# Substitutions in a nanobody modeled against a Chloroflexota nucleotidyltransferase

The starting design is a 122-residue nanobody (VHH) set against a nucleotidyltransferase from a Chloroflexota bacterium, possibly a single domain of the enzyme. All structures and binding changes here come from computation, not laboratory measurement.

Target: MTRLHTDHPLVQVETDLDGVPTLLRLNGVTHGEVGICNRWLVDDDWWREPVARHYYKLVTRDGLLCTVYLDEIRGTWHLERIFD

Starting design: QVQLVESGGGLVQAGGSLRLSCAASGSTSGIAATGWYRQAPGKQRELVAVIHSFGTERYADSVEGRSTISSDNAKNTVYLQLSSLKPEDTAVYYCNAGKILSFDDDEYEDYWGQGTQVTVSS

Predicted starting complex, target first:
């Protein structure tokens, strides 16, 4: 195995005891004290490849608004998009 | 560089229980999730249960309520306790560990054990 071939790069996320994001590290930059704007689950595409993702729309203290998700199968966090 | 060794499989009567063990050795830092999969003859491999490095768990619908995944970090071992076993649970059970090698390069690697046979007789 070598690389994940995704449009959604890996991101490092710290969570509280309930698994809710509290801190985001992206490309060596730490974005602490995240606020949760929204969350939702996606469990589709199982007829091609099983997908189980928990999405979070986050705002960081330095004003970054983005969506990340936990790949619940791999235990990895991914950046889905950044909002203008 | 992660080696996984499964144990605990065997022949068991329907309604019985088994505990499967997956011992990890080698470069285990960076493992994001350890999981159990199974494959019955003529079927696709399917997820049974997974435990994340931060402690959350996920179970396939077919085993929910009848299985528990857990970890003993001191022994680098993940367990799958199966109870109320049914003939439909007969399969080779595989341990998988997924490791993040690099966040910057999106590098991730799966490691698989050789599998352990579980056979449930009626």
């Amino acid at each position: 195995m070598t690389r994940l071939h995704t449009d959604h790069p890996l991101v490092q996320v710290e969570t509280d005891l309930d698994g809710v994001p509290t801190l985001l590290r992206l490309n060596g930059v730490t974005h602490g004290e995240v606020g949760i704007c929204n969350r939702w689950l996606v469990d589709d595409d199982w007829w091609r490849e099983p997908v189980a993702r928990h999405y979070y729309k986050l705002v960081t203290r330095d004003g970054l608004l983005c969506t990340v998700y936990l790949d619940e199968i791999r235990g990895t966090w991914h950046l889905e998009r950044i909002f203008d | 560089q992660v080696q996984l060794v499964e144990s605990g499989g065997g022949l068991v009567q329907a309604g019985g229980s088994l505990r499967l063990s997956c011992a990890a050795s080698g470069s285990t830092s960076g493992i994001a999730a350890t999981g159990w999969y199974r494959q019955a003859p003529g079927k696709q491999r399917e997820l049974v249960a997974v435990i994340h490095s931060f402690g959350t768990e996920r179970y396939a619908d077919s085993v929910e309520g009848r299985s528990t995944i857990s970890s003993d970090n001191a022994k680098n071992t993940v367990y799958l306790q199966l109870s109320s076993l049914k003939p439909e649970d007969t399969a080779v059970y595989y341990c998988n560990a997924g490791k993040i090698l690099s966040f910057d390069d999106d590098e991730y690697e799966d490691y698989w054990g050789q599998g352990t046979q579980v056979t449930v007789s009626s």

Numbering is sequential along each chain and follows no antibody scheme. Target residues are labeled as such; all others are the binder's. In CDR2, His52 hydrogen-bonds to the backbone of target Glu72, Phe54 rests against target Leu70, and Arg58 forms salt bridges with target Asp43 and Glu72. CDR3 follows the target's N-terminal segment, with Phe103 against target residues 10 to 12 and with Asp106 and Tyr108 making backbone hydrogen bonds. This design is the first baseline, and each mutant is built from and compared with the baseline current at the time.

1. The substitution modeled here is Y108M, and it appears to leave binding unaffected. Tyr108 lies against target Leu4, Arg74 and Thr76, its backbone bonded to target Thr2. Met108 touches target Thr6 and Thr76 and takes over the backbone bond to target Leu4 from Asp106, while Asp110 pairs with target Thr2. This shift of register may compensate for the lost ring. The baseline stands.

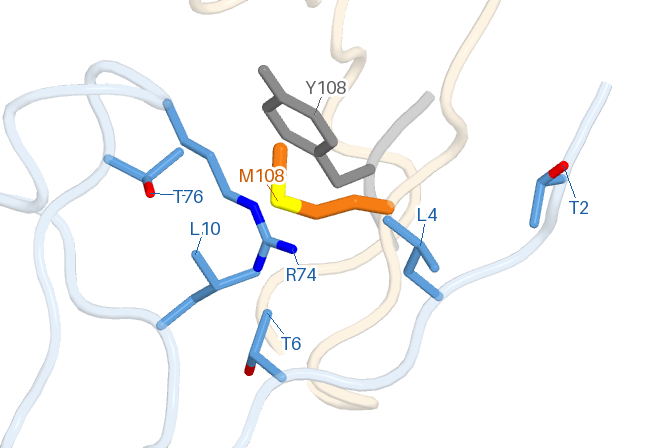
Y108M near target Leu4, Arg74 and Thr76, with the old side chain gray, the new one orange and target residues blue, as in all close-ups. In every panel, a dashed line is a polar contact in that particular model; the text goes by what most predictions agree on, which may be fewer bonds.

2. The G98L/F103Y/D106G/Y108E form is predicted to perform worse than the baseline and is dropped. Gly98 has no steady target contact, but the other positions hold CDR3 along the target's N-terminal segment. The mutant cannot be placed reliably, and no single substitution can be blamed.

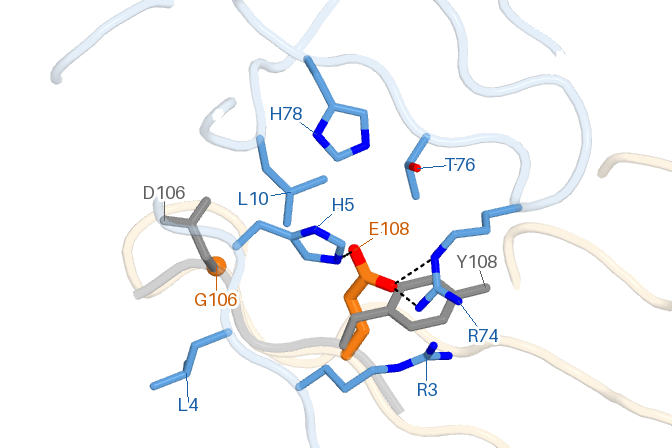
Y108E and D106G with target Arg3, Leu4, His5 and Arg74.

3. For the Y108H mutant, predicted binding deteriorates sharply, and no dependable complex emerges. Histidine is smaller and more polar than tyrosine and may cover target Leu4 and Thr76 poorly. Since methionine is tolerated, an aromatic ring seems neither necessary nor sufficient here. Tyr108 stays.

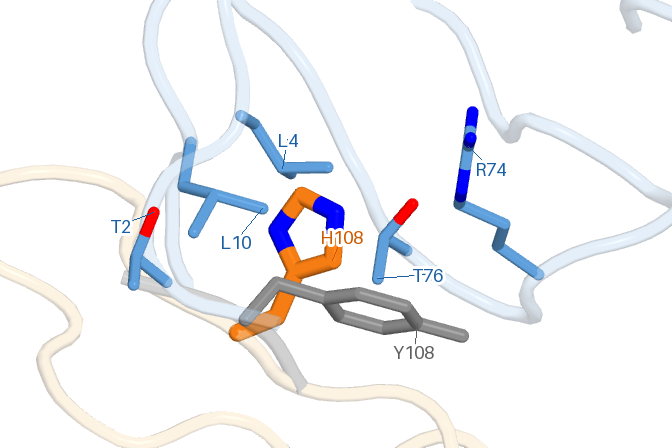
Y108H laid onto the earlier design's pose, with target Leu4, Arg74 and Thr76.

4. Following V50Q, the binder is expected to bind far less tightly. Val50 in CDR2 only grazes target Glu72 and Ile73. The mutant's position is uncertain, but a longer, polar side chain may lack room or hydrogen-bond partners beside the isoleucine. Valine is kept.

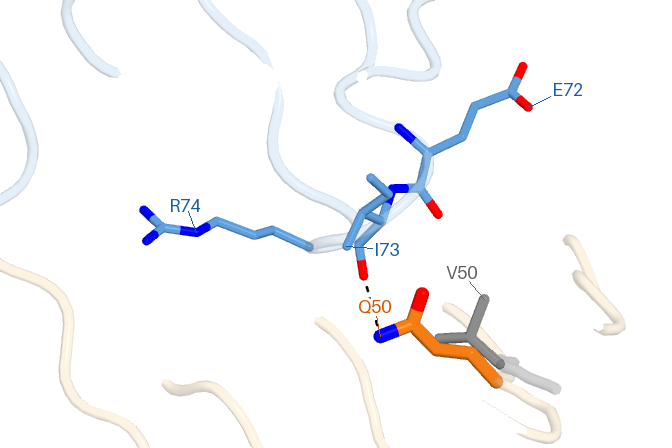
V50Q with target Glu72, Ile73 and Arg74.

5. With F54L modeled, binding appears essentially unchanged. Leu54 loses the contact that the phenyl ring makes with target Leu70, while framework Leu47 gains one with target Ile73. The ring's contact is apparently dispensable in this setting, and the baseline stands.

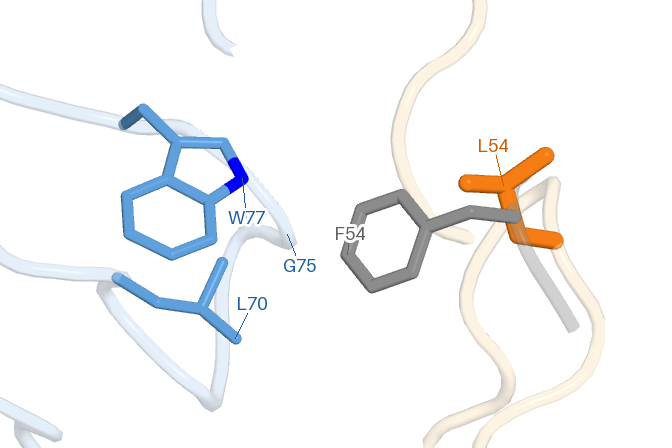
F54L with target Leu70, Gly75 and Trp77.

6. The A32H form performs far worse than the baseline in the prediction and is discarded. Ala32 in CDR1 lightly touches target Arg74, Gly75 and Thr76. No reliable complex is obtained, plausibly because an imidazole ring cannot fit where a methyl group already reaches the target.

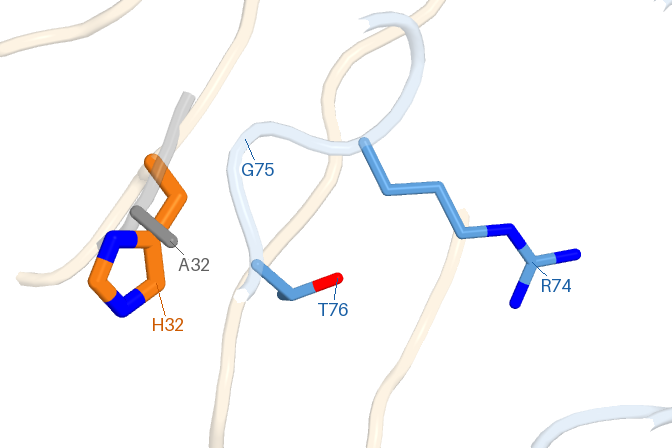
A32H with target Arg74, Gly75 and Thr76.

7. For the H52N mutant, predicted binding improves. Asn52 keeps the hydrogen bond to the backbone of target Glu72 and the contact with target Gly75, though it no longer lies against Glu72. Ala32, Leu47 and Val50 gain contacts with target Gly75, Pro50 and Ile73, respectively. The smaller amide may let this face settle closer while still donating the bond. This mutant becomes the baseline.

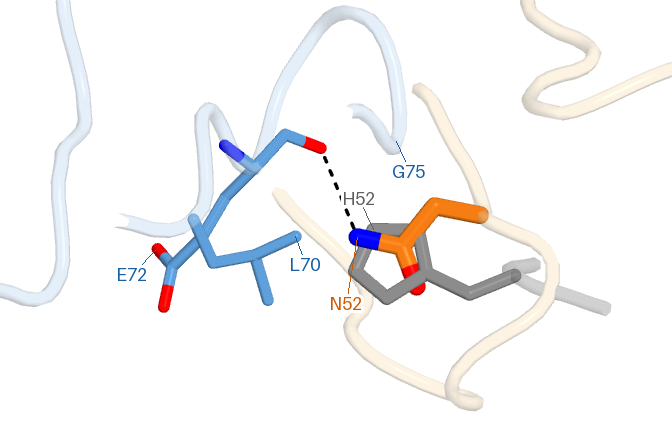
H52N with target Leu70, Glu72 and Gly75.

8. After N52D/S53Q/Y108F/E109Y, the binder is predicted to bind much less tightly, with no trustworthy placement. Asp52 cannot ordinarily donate the hydrogen bond that Asn52 does, and Phe108 lacks the hydroxyl that presumably links Tyr108 to the backbone of target Arg74. Bulk is also added near target Gly75 and Met1. These effects cannot be separated, and the set is dropped.

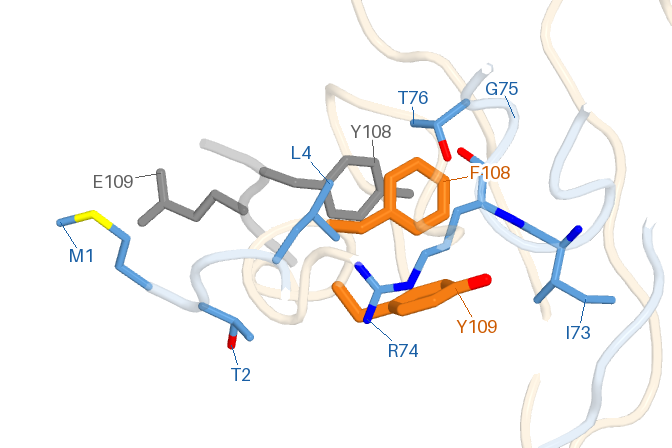
Y108F and E109Y laid onto the earlier design's pose, with target Met1, Arg74 and Thr76.

9. The substitution modeled in this case is T56I, and it appears to enhance binding. Both side chains lie against target Glu72, and neighboring Phe54 gains a contact with target Gly75. Isoleucine keeps threonine's branching but offers more nonpolar surface, which may suit the aliphatic stem of the glutamate. Ile56 joins Asn52 in the baseline.

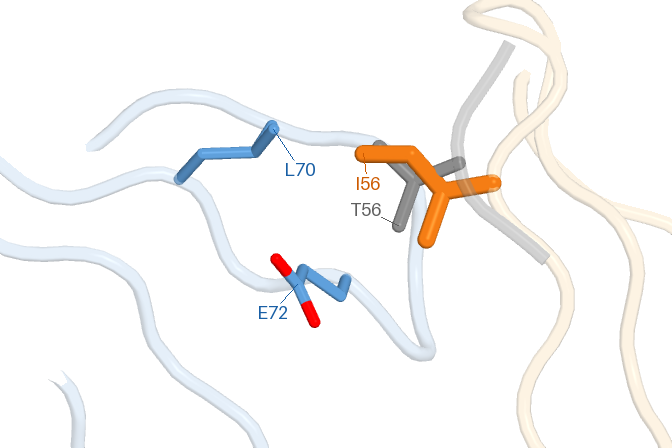
T56I with target Leu70 and Glu72.

10. The D106N form is predicted to perform on a par with the baseline. Like Asp106, Asn106 touches target Pro9 and hydrogen-bonds to the backbone of target Leu10. It adds bonds to the backbone of target Leu4 and His5, as suits an amide that both donates and accepts. These bring no clear benefit, and Asp106 stays.

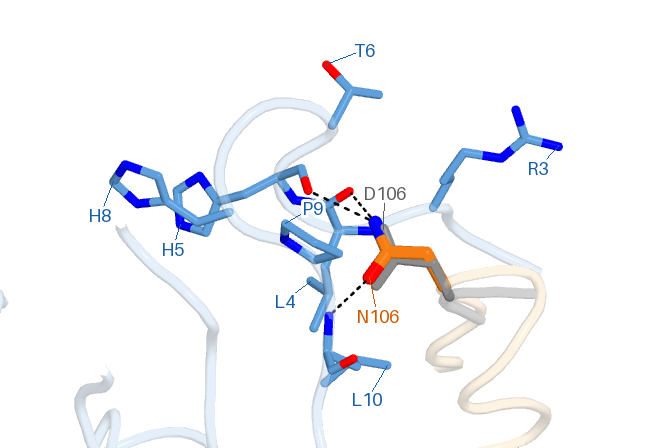
D106N with target Leu4, His5, Pro9 and Leu10.

11. For the Y108E mutant, modeled binding deteriorates severely and the placement becomes unreliable. Baseline Tyr108 lies against target Arg74 and Thr76 and bonds to the arginine's backbone. Glutamate could in principle pair with that arginine, but in this loop, close to Asp106 and Glu107, the extra charge seems not to repay the lost ring. The baseline stands.

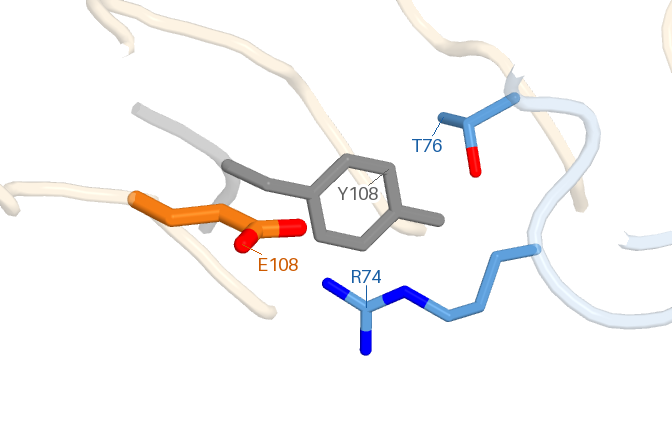
Y108E laid onto the earlier design's pose, with target Arg74 and Thr76.

12. Following R58G/S102T/F103E/Y108Q, binding is expected to be far weaker, and the complex is poorly defined. Glycine removes the Arg58 salt bridges to target Asp43 and Glu72, Glu103 puts a charge where a ring meets target Val11 and Gln12, and Gln108 removes another ring. Ser102 only brushes target Leu10. The cause cannot be isolated, and none of these substitutions is kept.

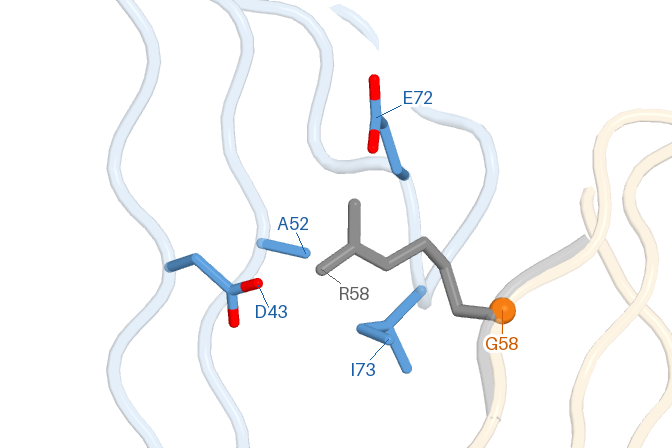
R58G laid onto the earlier design's pose, with target Asp43, Ala52, Glu72 and Ile73.

13. When D110E is modeled, binding appears unaffected. Asp110 only just reaches target Arg74, whereas the longer glutamate forms a salt bridge with it. The pair may gain little over the cost of stripping water from both charges. Asp110 is retained.

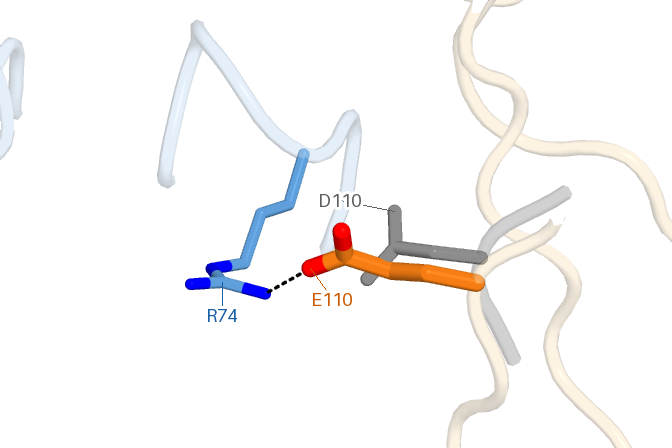
D110E with target Arg74.

14. The Y108V form is computed to perform worse than the baseline and is dropped. Val108 gives up target Arg74 and Thr76, lying instead against target Leu4 and Leu10 with a backbone bond to the former. The short side chain finds nonpolar partners, but these apparently do not replace those of tyrosine.

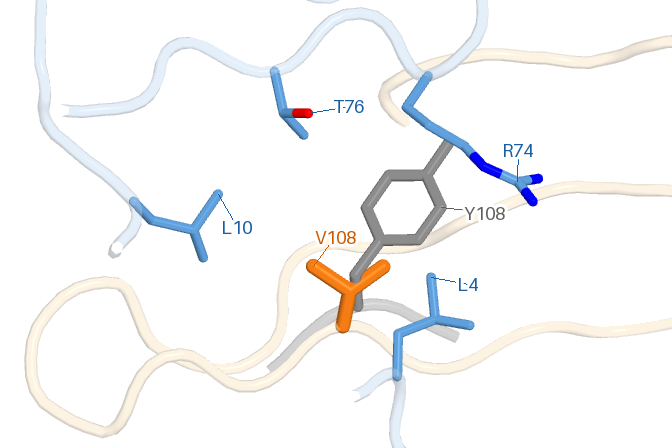
Y108V with target Leu4, Leu10, Arg74 and Thr76.

15. For the N52Y/F54M/F103Q/D106V mutant, predicted binding deteriorates greatly, leaving no credible placement. Tyr52 may crowd target Gly75, the rings facing target Trp77 and Val11 are removed, and the Val106 side chain cannot bond to the backbone of target Leu10. Any of these could contribute, and the baseline stands.

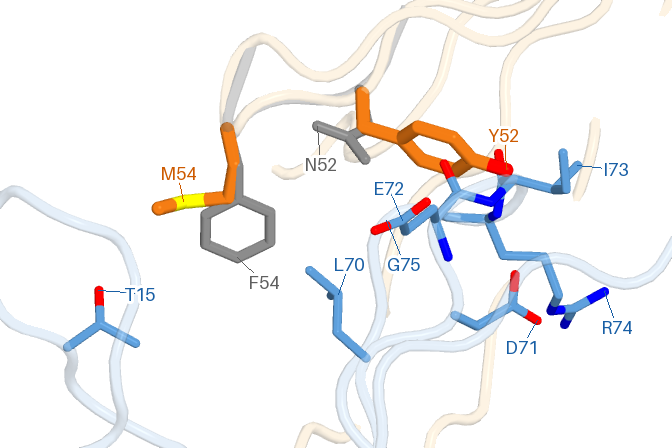
N52Y and F54M laid onto the earlier design's pose, with target Leu70, Glu72 and Gly75.

16. Following R58H, the binder is expected to bind about as tightly as the baseline. Arg58 bridges target Asp43 and Glu72 and lies against target Ala52 and Ile73, while His58 keeps only the isoleucine contact. The contacts do not explain why this loss costs so little. Arg58 stays.

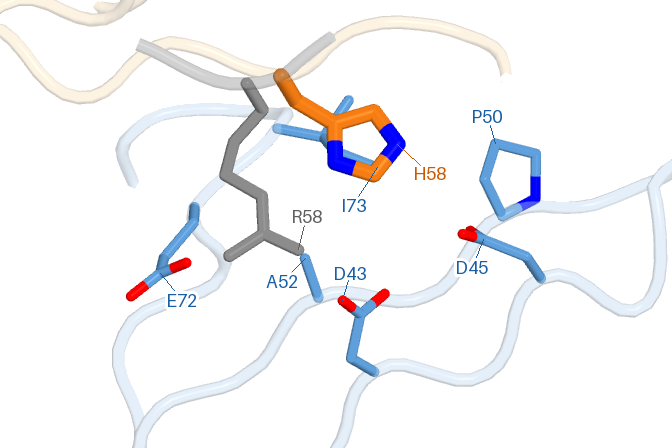
R58H with target Asp43, Ala52, Glu72 and Ile73.

17. The substitutions modeled here are F54Y/F103Y/D106N/Y108E, and they appear to enhance binding. Tyr54 stays against target Leu70 and Trp77 and adds a hydrogen bond to the latter, while Tyr103 adds target Leu10 to its contacts. Asn106, Glu108 and Asp110 make backbone bonds to target His5, Arg3 and Met1, respectively, in a strand-like pairing. Glu108 also hydrogen-bonds to target His5 and forms a salt bridge with target Arg74, and Asp110 forms one with target Arg3. Alone, D106N is predicted to be neutral and Y108E very harmful, so the gain seems to depend on the combination. Removing the charge at 106 may help the loop accept one at 108, but no mutant isolates that pair. The whole set enters the baseline.

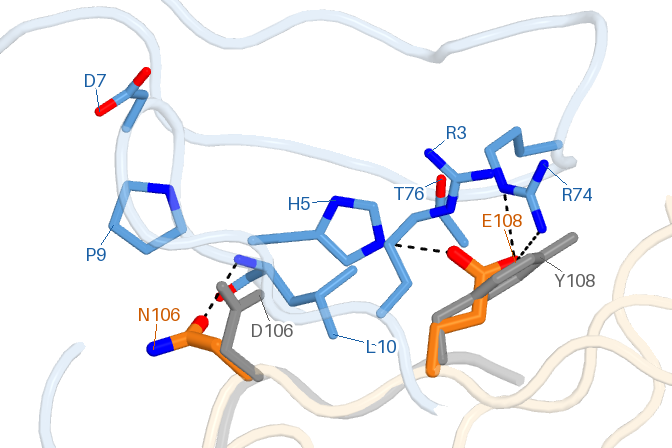
D106N and Y108E with target Arg3, His5, Pro9 and Arg74.

18. Built on this baseline, the R58H form is predicted to perform far worse. Arg58 has the same partners as before, including target Asp43 and Glu72, yet the histidine mutant now cannot be placed reliably. The rearranged interface may lean more on those salt bridges, although the contacts do not show why. Arg58 is retained.

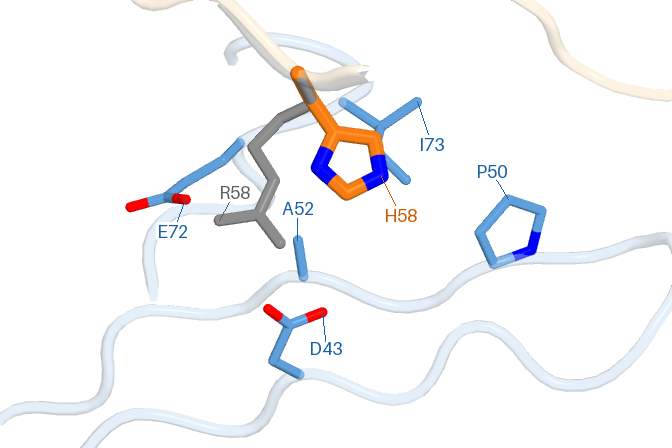
R58H laid onto the earlier design's pose, with target Asp43, Glu72 and Ile73.

The best design overall is mutant 17, which carries H52N/F54Y/T56I/F103Y/D106N/Y108E. It is predicted to bind far better than the starting design, with a confidently modeled interface.

Final design: QVQLVESGGGLVQAGGSLRLSCAASGSTSGIAATGWYRQAPGKQRELVAVINSYGIERYADSVEGRSTISSDNAKNTVYLQLSSLKPEDTAVYYCNAGKILSYDDNEEEDYWGQGTQVTVSS

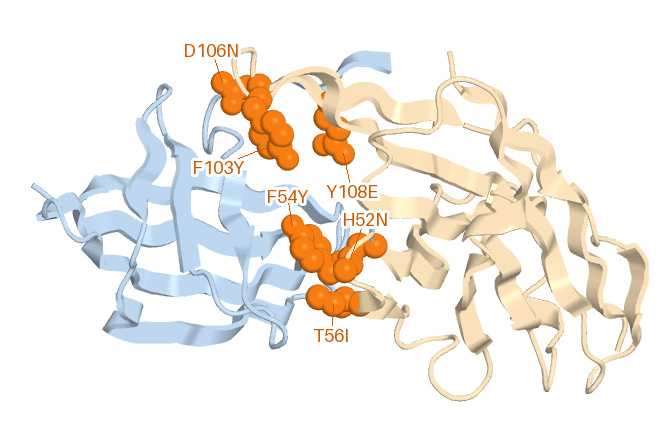
The final complex, with the target pale blue, the binder pale orange and side chains that differ from the start as orange spheres.

Around target residues 70 to 77, the predictions favor a close fit: alanine at 32, valine at 50, a small hydrogen-bond donor such as asparagine at 52, and nonpolar isoleucine at 56. Arginine at 58 complements target Asp43 and Glu72, and tyrosine at 54 suits target Trp77, though its separate contribution is unknown.

Along the target's N-terminal segment, they favor backbone pairing by CDR3, with an aromatic ring at 103, asparagine at 106, and acidic residues at 108 and 110 facing target Arg74 and Arg3. Glutamate at 108 is favored only alongside its companion substitutions; otherwise tyrosine or methionine fares best there. The predictions argue against bulk at 32, a long polar side chain at 50, histidine or valine at 108, and replacing Arg58 in the final interface. Added polar contacts alone, as at 106 and 110, need not improve predicted binding.